# Antibody replacements against a cupin domain

The target was a cupin type-2 domain-containing protein. Its site combined strands near the N-terminus, a neighbouring strand and loop, and the C-terminal tail.

Target sequence: MQEVPQAASETVEVVDGVHLTQLAAGEAMSVQHFHIEPSAVVPEHSHPHEQVGYVITGTLTFEVDGEEFVVGPGDSYVVPGDEPHGAENRRDDPVSGIDVFSPPRTDPDWLD

Starting antibody Fv: VH: QVQLPESGPRLVKPSETLSLTCSVSGESISSSVSFWTWIRQHPGKGLEWIGNIFGSGRTKYSPSLKTRLTISIDTSKNQFYLRLNSATAADTAVYYCARGRAIIRDGFLLYKGGDVWGQGTTVTVSS VL: DIVMTQSPLSLPVTPGEPASISCRSSQSVVIFGFFNYLDWYLQKPGQSPQLLIYLASNRDSGVPDRFSGSGSGTYFTLKISRVEAEDVGVYYCMQNLNFLFTFGQGTKVEIK

Modelled complex:
């Protein structure tokens, strides 16, 4: 067992108002905390990692293939690998939660 | 084609406010994948970053200028602005606006600095 | 503030010869343990700066492949494999970590 405290981890603002913190990572999956300011937008992007998330506070609106999905506190979601997706905090309060990725999102180098 | 002409008074008196406009064409200033930047270059010197503004209105300021600096945005005019209070001769420079850009690399959201620049406008602070 | 220090500050070159410029940051500019937030710019005489390299090693669109960037952490290099007359100007490195940018002092490249 190995703990990874958020206070000891580096938080990075990747786009305006979107703050990500890489947390625990194992052989099969990794955990990332997100904090998204009011009106902040996560631009549409994709990655090979399957992404399973959980909203702790606030409300996050996803946009996938022209459809919107609203996720509130206590709700979860899954984004299949390679599925393009964006998200936005359309409310006046921050949204926070976690994303779990498989495979782990700790190194972009793909070893074959 | 994205263009970023700078405009504003070319002469500013000491202690007054230096005010400049960057007019953006070819892209919406509220784009979620771009951010907007002010940079200056003193006579015969190198580049100095002033600050950034995002489509949201959130800002990042150079610590050395933060107490005198306001950067603002007007999405209806597709413009962003620089205000530098209490101007001195040390603020004499060529002022550039530039566009920064989000990118995706190996599935990560990252960014690069100024991939499009204005032509620059010279501002002289003199009595 | 992250201080960026370039060397040399003046670089006389002969066309057809290689050229190299170094840039050192006062602290690491690594993000996600792998990417380096380091841009290179060229300002030709009488012109606005133009982006050459981003993320330490990626050429921007339209930049000739004689330009290459390398390095990691706190030490970075821009190389020109065969200098052309049109390559004269002042080269700047810039770190972009957390949207708080700082430029190096510049390296003036001129034909000797």
């Amino acid at each position: 067992m190995q703990e990874v405290p958020q206070a000891a981890s580096e938080t990075v603002e990747v786009v305006d108002g979107v703050h990500l913190t890489q947390l625990a990572a194992g052989e099969a999956m990794s955990v990332q905390h997100f904090h998204i300011e009011p009106s902040a937008v996560v631009p549409e992007h994709s990655h090979p990692h399957e992404q399973v998330g959980y909203v702790i506070t606030g409300t996050l609106t996803f946009e996938v293939d022209g459809e919107e999905f609203v996720v509130g506190p206590g709700d979860s979601y899954v984004v299949p690998g390679d599925e393009p997706h964006g998200a936005e905090n359309r409310r006046d309060d921050p949204v926070s939660g976690i994303d779990v990725f498989s495979p782990p999102r700790t190194d972009p180098d793909w070893l074959d | 084609q994205v263009q970023l002409p700078e405009s504003g008074p070319r002469l500013v008196k000491p202690s007054e406010t230096l005010s400049l406009t960057c007019s953006v064409s070819g892209e919406s200033i509220s784009s979620s994948v771009s951010f907007w930047t002010w940079i200056r270059q003193h006579p015969g010197k190198g580049l100095e970053w002033i600050g950034n503004i995002f489509g949201s209105g959130r800002t990042k300021y150079s610590p050395s200028l933060k107490t005198r600096l306001t950067i603002s945005i007007d999405t209806s005019k597709n413009q962003f602005y620089l205000r530098l209070n209490s101007a001195t001769a040390a603020d004499t420079a060529v002022y550039y606006c530039a566009r920064g850009r989000a990118i995706i690399r190996d599935g990560f959201l990252l960014y690069k600095g100024g991939d499009v620049w204005g032509q620059g406008t010279t501002v002289t602070v003199s009595s | 503030d992250i201080v960026m220090t370039q060397s040399p500050l003046s670089l006389p070159v002969t066309p057809g010869e290689p050229a190299s410029i170094s840039c050192r940051s006062s602290q690491s500019v690594v993000i996600f343990g792998f990417f380096n937030y380091l841009d290179w710019y060229l300002q030709k005489p009488g012109q606005s700066p133009q982006l050459l390299i981003y993320l330490a090693s990626n050429r921007d669109s339209g930049v000739p492949d004689r330009f290459s960037g390398s390095g990691s952490g706190t030490y970075f290099t821009l190389k020109i494999s065969r200098v052309e007359a049109e390559d004269v100007g002042v080269y700047y490195c810039m770190q972009n970590l957390n949207f708080l940018f700082t430029f190096g002092q510049g390296t003036k490249v001129e034909i000797k």

Numbering runs sequentially along each chain, and residues without a heavy-chain or light-chain label belong to the target. All structures and binding outcomes were computed, and none was tested experimentally. Each design was built on and compared with the best so far, the incumbent.

## The heavy-chain loops and the target's tail

Heavy-chain V33→Y and G113→E left predicted binding about the same, so the starting design remained the incumbent. In CDR-H1, tyrosine kept valine's packing on P43 and added a hydrogen bond to the E44 backbone. Neither residue at heavy-chain 113 made steady contact.

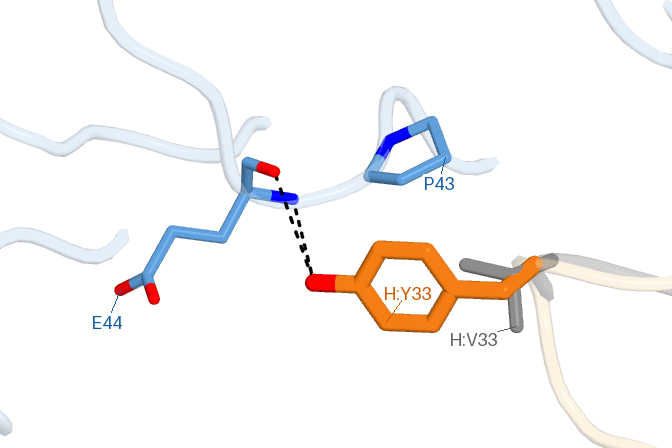
Heavy-chain V33→Y beside target P43 and E44, with the old side chain gray, the new one orange and target residues blue. The close-ups each come from a single predicted structure, whose polar contacts are dashed; some don't hold up in repeat predictions, and the text doesn't count them.

The design with heavy-chain D106→S and F108→Y plus light-chain I31→E was predicted to bind more weakly. In CDR-H3, serine left P108 to hydrogen-bond with W110, while tyrosine kept phenylalanine's packing on R105 and reached P108 and the T106 backbone. Against these gains, heavy-chain Y111 lost V14, and CDR-L1 now placed a charge on hydrophobic V12, a possible cost.

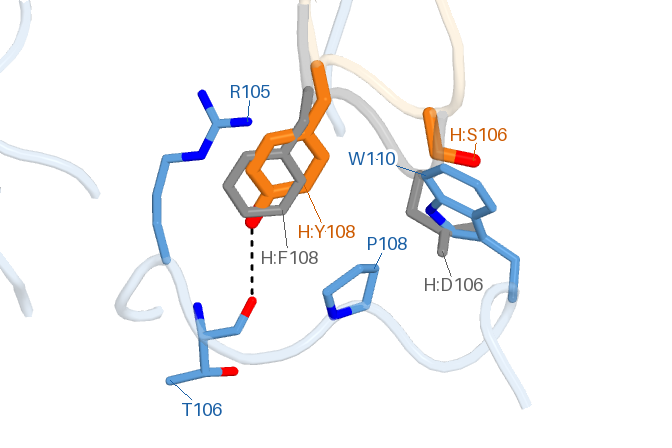
Heavy-chain F108→Y and D106→S with target R105, T106, P108 and W110.

Heavy-chain V33→T with F108→L was computed to be strongly unfavorable. The original residues had rested on P43 and R105, respectively. No reliable complex emerged, so losing the aromatic face against arginine was only a candidate explanation.

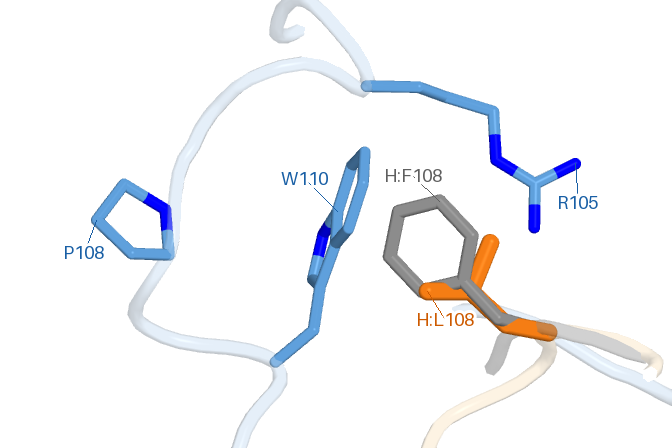
Heavy-chain F108→L near target R105, P108 and W110.

Pairing heavy-chain F108→Y with L110→F was computed to be favorable, and this design became the incumbent. Tyrosine again added P108 packing and a hydrogen bond to the T106 backbone. Phenylalanine reached W110, where leucine had lacked steady contact, and heavy-chain R105 joined it there. Since the same tyrosine appeared in a design that fared worse, the accompanying replacements evidently mattered.

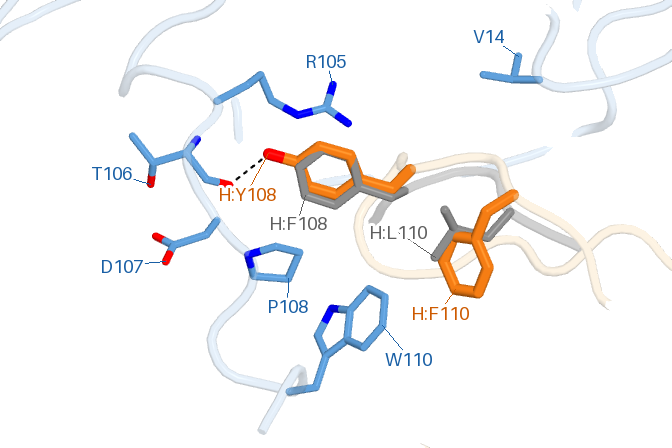
Heavy-chain F108→Y and L110→F with target V14, R105, T106, P108 and W110.

Predicted binding was essentially unchanged by heavy-chain D106→S with light-chain F99→L, and neither was kept. Serine removed a like-charge approach to D109 but traded W110 for P108. In CDR-L3, leucine retained E13 while giving up V14 and V15, so gains and losses may have cancelled.

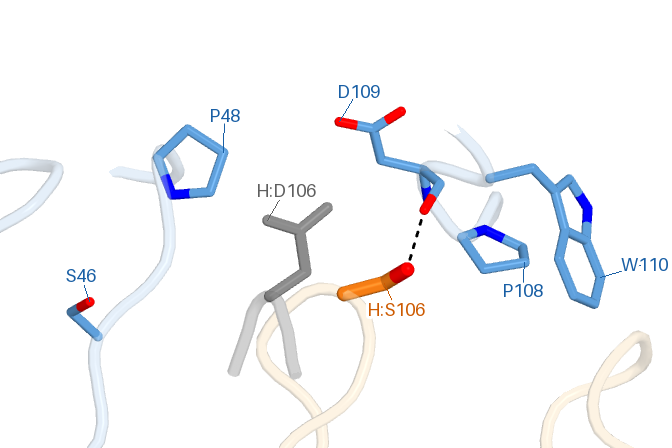
Heavy-chain D106→S near target P108, D109 and W110.

## CDR-H3 and the hydrophobic strands

Heavy-chain F35→M and L109→Y with light-chain N98→Q were computed to be neutral, leaving the incumbent in place. Tyrosine extended leucine's V14 contact to V15 and L20. Glutamine, however, exchanged a hydrogen bond to the E13 backbone for packing on V12. Heavy-chain 35 had no steady contact in either form.

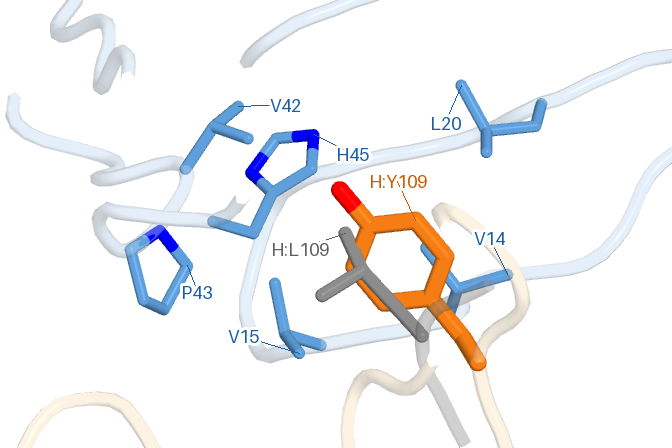
Heavy-chain L109→Y among target V14, V15, L20, V42, P43 and H45.

The design combining heavy-chain I104→F and L109→P with light-chain F99→L was predicted to bind more tightly and became the incumbent. Phenylalanine added V42 to isoleucine's P43 and H45 contacts, proline added V15 to V14, and the light-chain leucine held E13 and V15 but released V14. Heavy-chain Y108 switched its hydrogen bond from T106 to Q22, and heavy-chain Y111 gained V15 and the D16 backbone. Proline restricts the backbone and may have settled the loop, though no replacement was isolated.

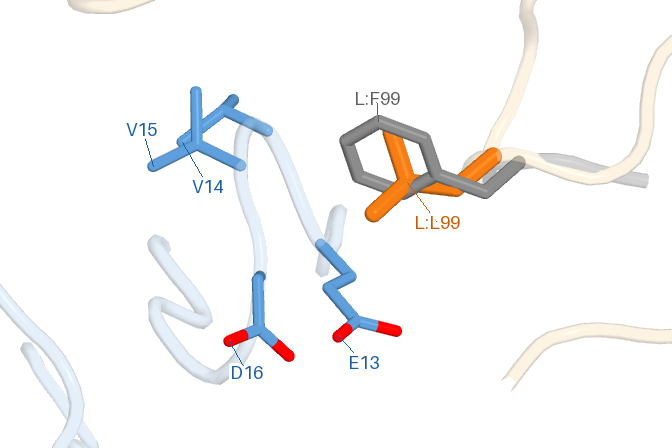
Light-chain F99→L beside target E13, V14, V15 and D16.

Heavy-chain F104→V, D106→N and Y108→F with light-chain F34→E made little predicted difference and were set aside. Valine kept only H45, asparagine lost the backbone hydrogen bond to R105, and phenylalanine lost tyrosine's hydrogen bonds while still packing on R105. Glutamate abandoned T106 and P108. The contacts did not explain why these losses were tolerated.

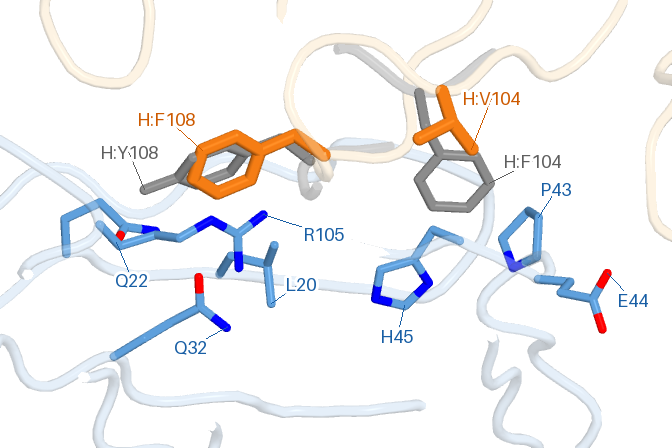
Heavy-chain Y108→F and F104→V with target Q22, P43, H45 and R105.

With heavy-chain F104→I and light-chain I31→L, computed binding again stayed level and the incumbent stood. Isoleucine gave up V42 and P43, but heavy-chain P109 reached P43 and heavy-chain Y108 gained L20 and Q32, perhaps compensating. Leucine preserved the packing on V12.

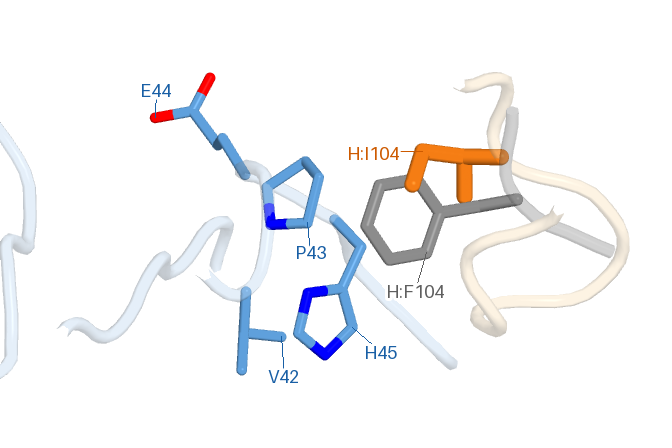
Heavy-chain F104→I beside target V42, P43 and H45.

## The acidic loop, strands and tail together

Much weaker binding was predicted for heavy-chain R58→G and P109→W with light-chain I31→Q and F34→V. The CDR-H2 arginine had formed a salt bridge with D16 and a hydrogen bond to the P38 backbone, neither available to a glycine side chain. The other original residues had covered V14, V15, V12 and the tail. Without a dependable model of the complex, the cause could not be assigned.

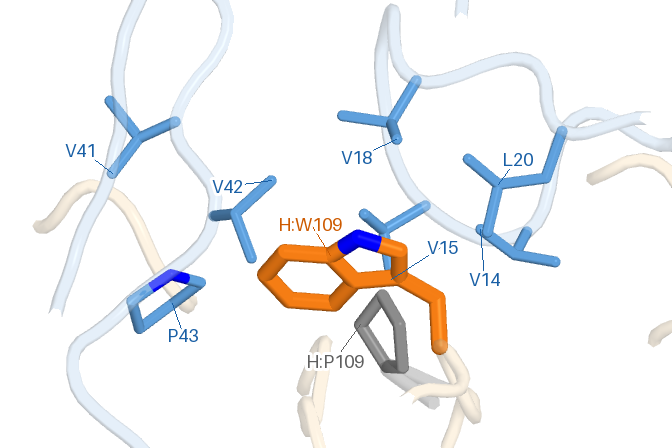
Heavy-chain P109→W laid onto the earlier design's pose, near target V14, V15, L20, V42 and P43.

Heavy-chain F104→V and P109→F with light-chain I31→M and L100→Q were computed to be unfavorable. Valine lost V42, while the new phenylalanine left V15 and spread over V42, P43 and H45. Methionine added E10, and light-chain 100 stayed out of steady contact. Heavy-chain Y108 lost its Q22 hydrogen bond and heavy-chain D106 approached the like-charged D109, suggesting a less suitable loop position.

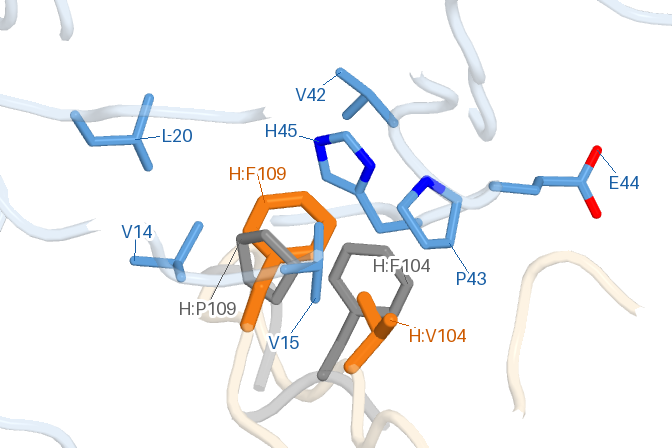
Heavy-chain P109→F and F104→V with target V14, V15, V42, P43 and H45.

Predicted binding weakened with heavy-chain D106→E and F110→L plus light-chain F34→Y and L99→I. Glutamate traded the backbone hydrogen bond to R105 for W110 packing, and tyrosine kept P108 but lost T106. Contacts at the other replaced positions changed little. CDR-H2 gained salt bridges, yet heavy-chain S56 lost its hydrogen bond to D16, and packing on V41 and V42 disappeared.

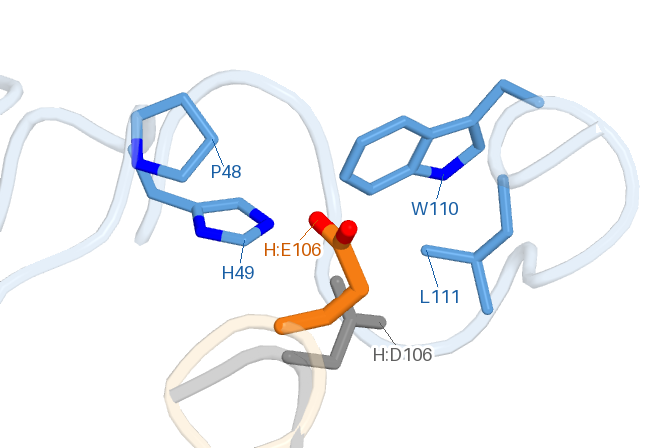
Heavy-chain D106→E near target H49, W110 and L111.

Heavy-chain R58→S with D106→L was predicted to bind far more weakly. Serine hydrogen-bonded to D16 but reproduced neither the salt bridge nor the P38 bond. Leucine only grazed the target, losing the backbone hydrogen bond to R105. Both designs lacking heavy-chain R58 fared badly, which suggested a role for its charge, although each carried other replacements.

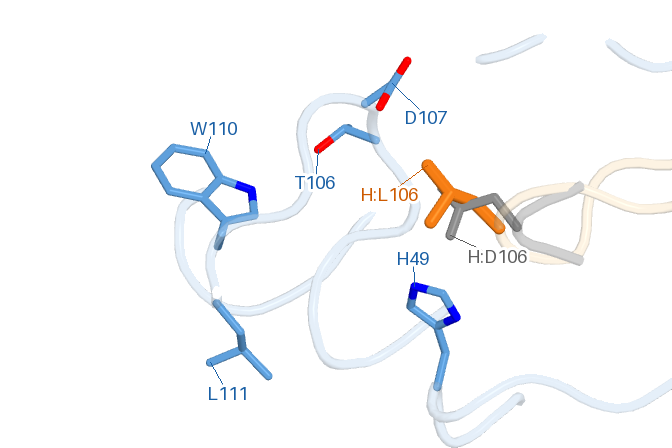
Heavy-chain D106→L near target H49, T106, D107 and W110.

The combination of heavy-chain F54→Y, P109→N and F110→L was computed to be highly unfavorable. Tyrosine retained the packing on D16, and leucine firmed up a faint V14 contact. Asparagine left V14 and V15 to hydrogen-bond with H45 and the P43 backbone, while heavy-chain F104 lost V42 and P43. The new polar bonds apparently did not repay the lost hydrophobic packing.

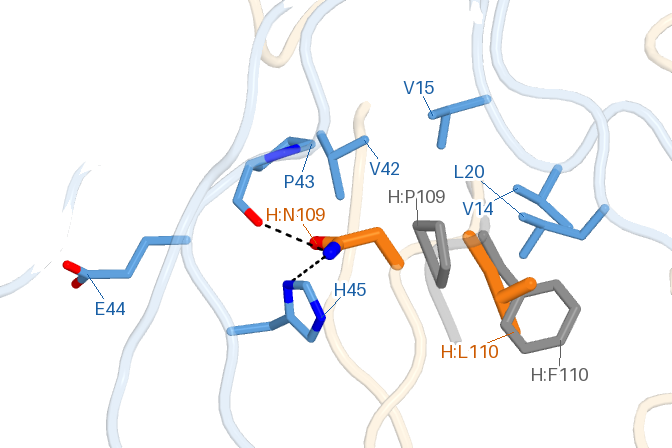
Heavy-chain P109→N and F110→L with target V14, V15, V42, P43 and H45.

For heavy-chain D106→G with P109→L, predicted binding fell sharply. Glycine lost the R105 hydrogen bond, and leucine merely brushed the valines that proline had packed against. Heavy-chain F104 again lost V42 and P43, and heavy-chain Y108 lost its bond to Q22. Both replacements allowed more backbone freedom, which may have unsettled CDR-H3.

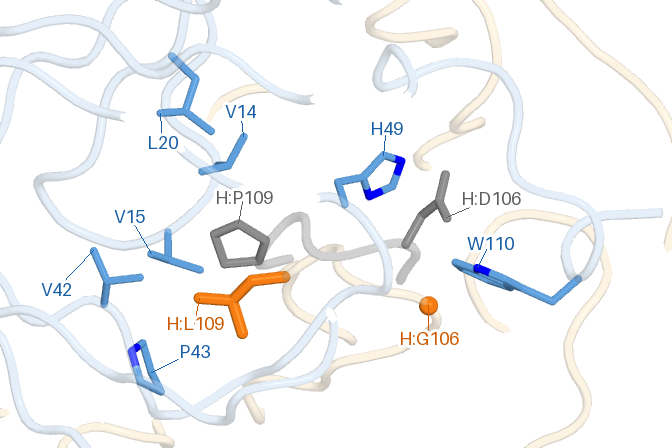
Heavy-chain P109→L and D106→G with target V14, V15, V42, P43 and W110.

Heavy-chain D106→S with light-chain V30→L, F34→I and Y37→L gave tighter predicted binding and was adopted. Serine exchanged the R105 backbone bond for packing on W110 and removed a charge near the acidic tail, although it had brought no gain in earlier combinations. In CDR-L1, position 30 still only grazed E10, isoleucine largely withdrew from T106 and P108, and position 37 lost its hydrogen bond to the V14 backbone. These contacts did not readily explain the improvement.

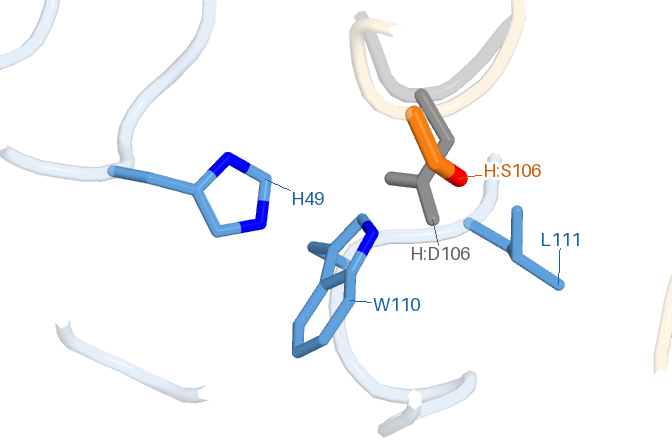
Heavy-chain D106→S near target H49, W110 and L111.

## The whole interface

That last design was the overall best, with a confidently modelled interface and much tighter predicted binding than the start. It carried heavy-chain I104→F, D106→S, F108→Y, L109→P and L110→F, and light-chain V30→L, F34→I, Y37→L and F99→L.

Final design: VH: QVQLPESGPRLVKPSETLSLTCSVSGESISSSVSFWTWIRQHPGKGLEWIGNIFGSGRTKYSPSLKTRLTISIDTSKNQFYLRLNSATAADTAVYYCARGRAIFRSGYPFYKGGDVWGQGTTVTVSS VL: DIVMTQSPLSLPVTPGEPASISCRSSQSVLIFGIFNLLDWYLQKPGQSPQLLIYLASNRDSGVPDRFSGSGSGTYFTLKISRVEAEDVGVYYCMQNLNLLFTFGQGTKVEIK

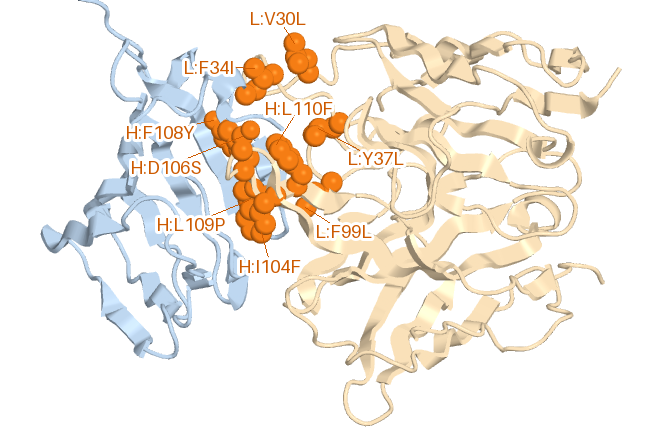
The final complex, with the target pale blue, the binder pale orange and side chains that differ from the start as orange spheres.

The predictions favored polar and positive partners for the target's acidic residues: heavy-chain S56 and R58 at D16, and heavy-chain K60 at E13. The hydrophobic V12, V14 and V15 suited heavy-chain P109 and Y111 together with light-chain I31, F32 and L99. In CDR-H3, the preferred pattern was an aromatic residue at 108 against target R105, a small polar serine at 106 beside target W110, and a hydrophobic residue at 104 against target H45. Phenylalanine covered the most there, though smaller side chains were tolerated.

The computed results argued against removing heavy-chain R58, replacing heavy-chain P109 in the later loop, or putting charged or polar side chains at light-chain 31. Extra hydrogen bonds alone did not ensure better predicted binding. Because replacements always came in groups, these preferences apply most safely in combination.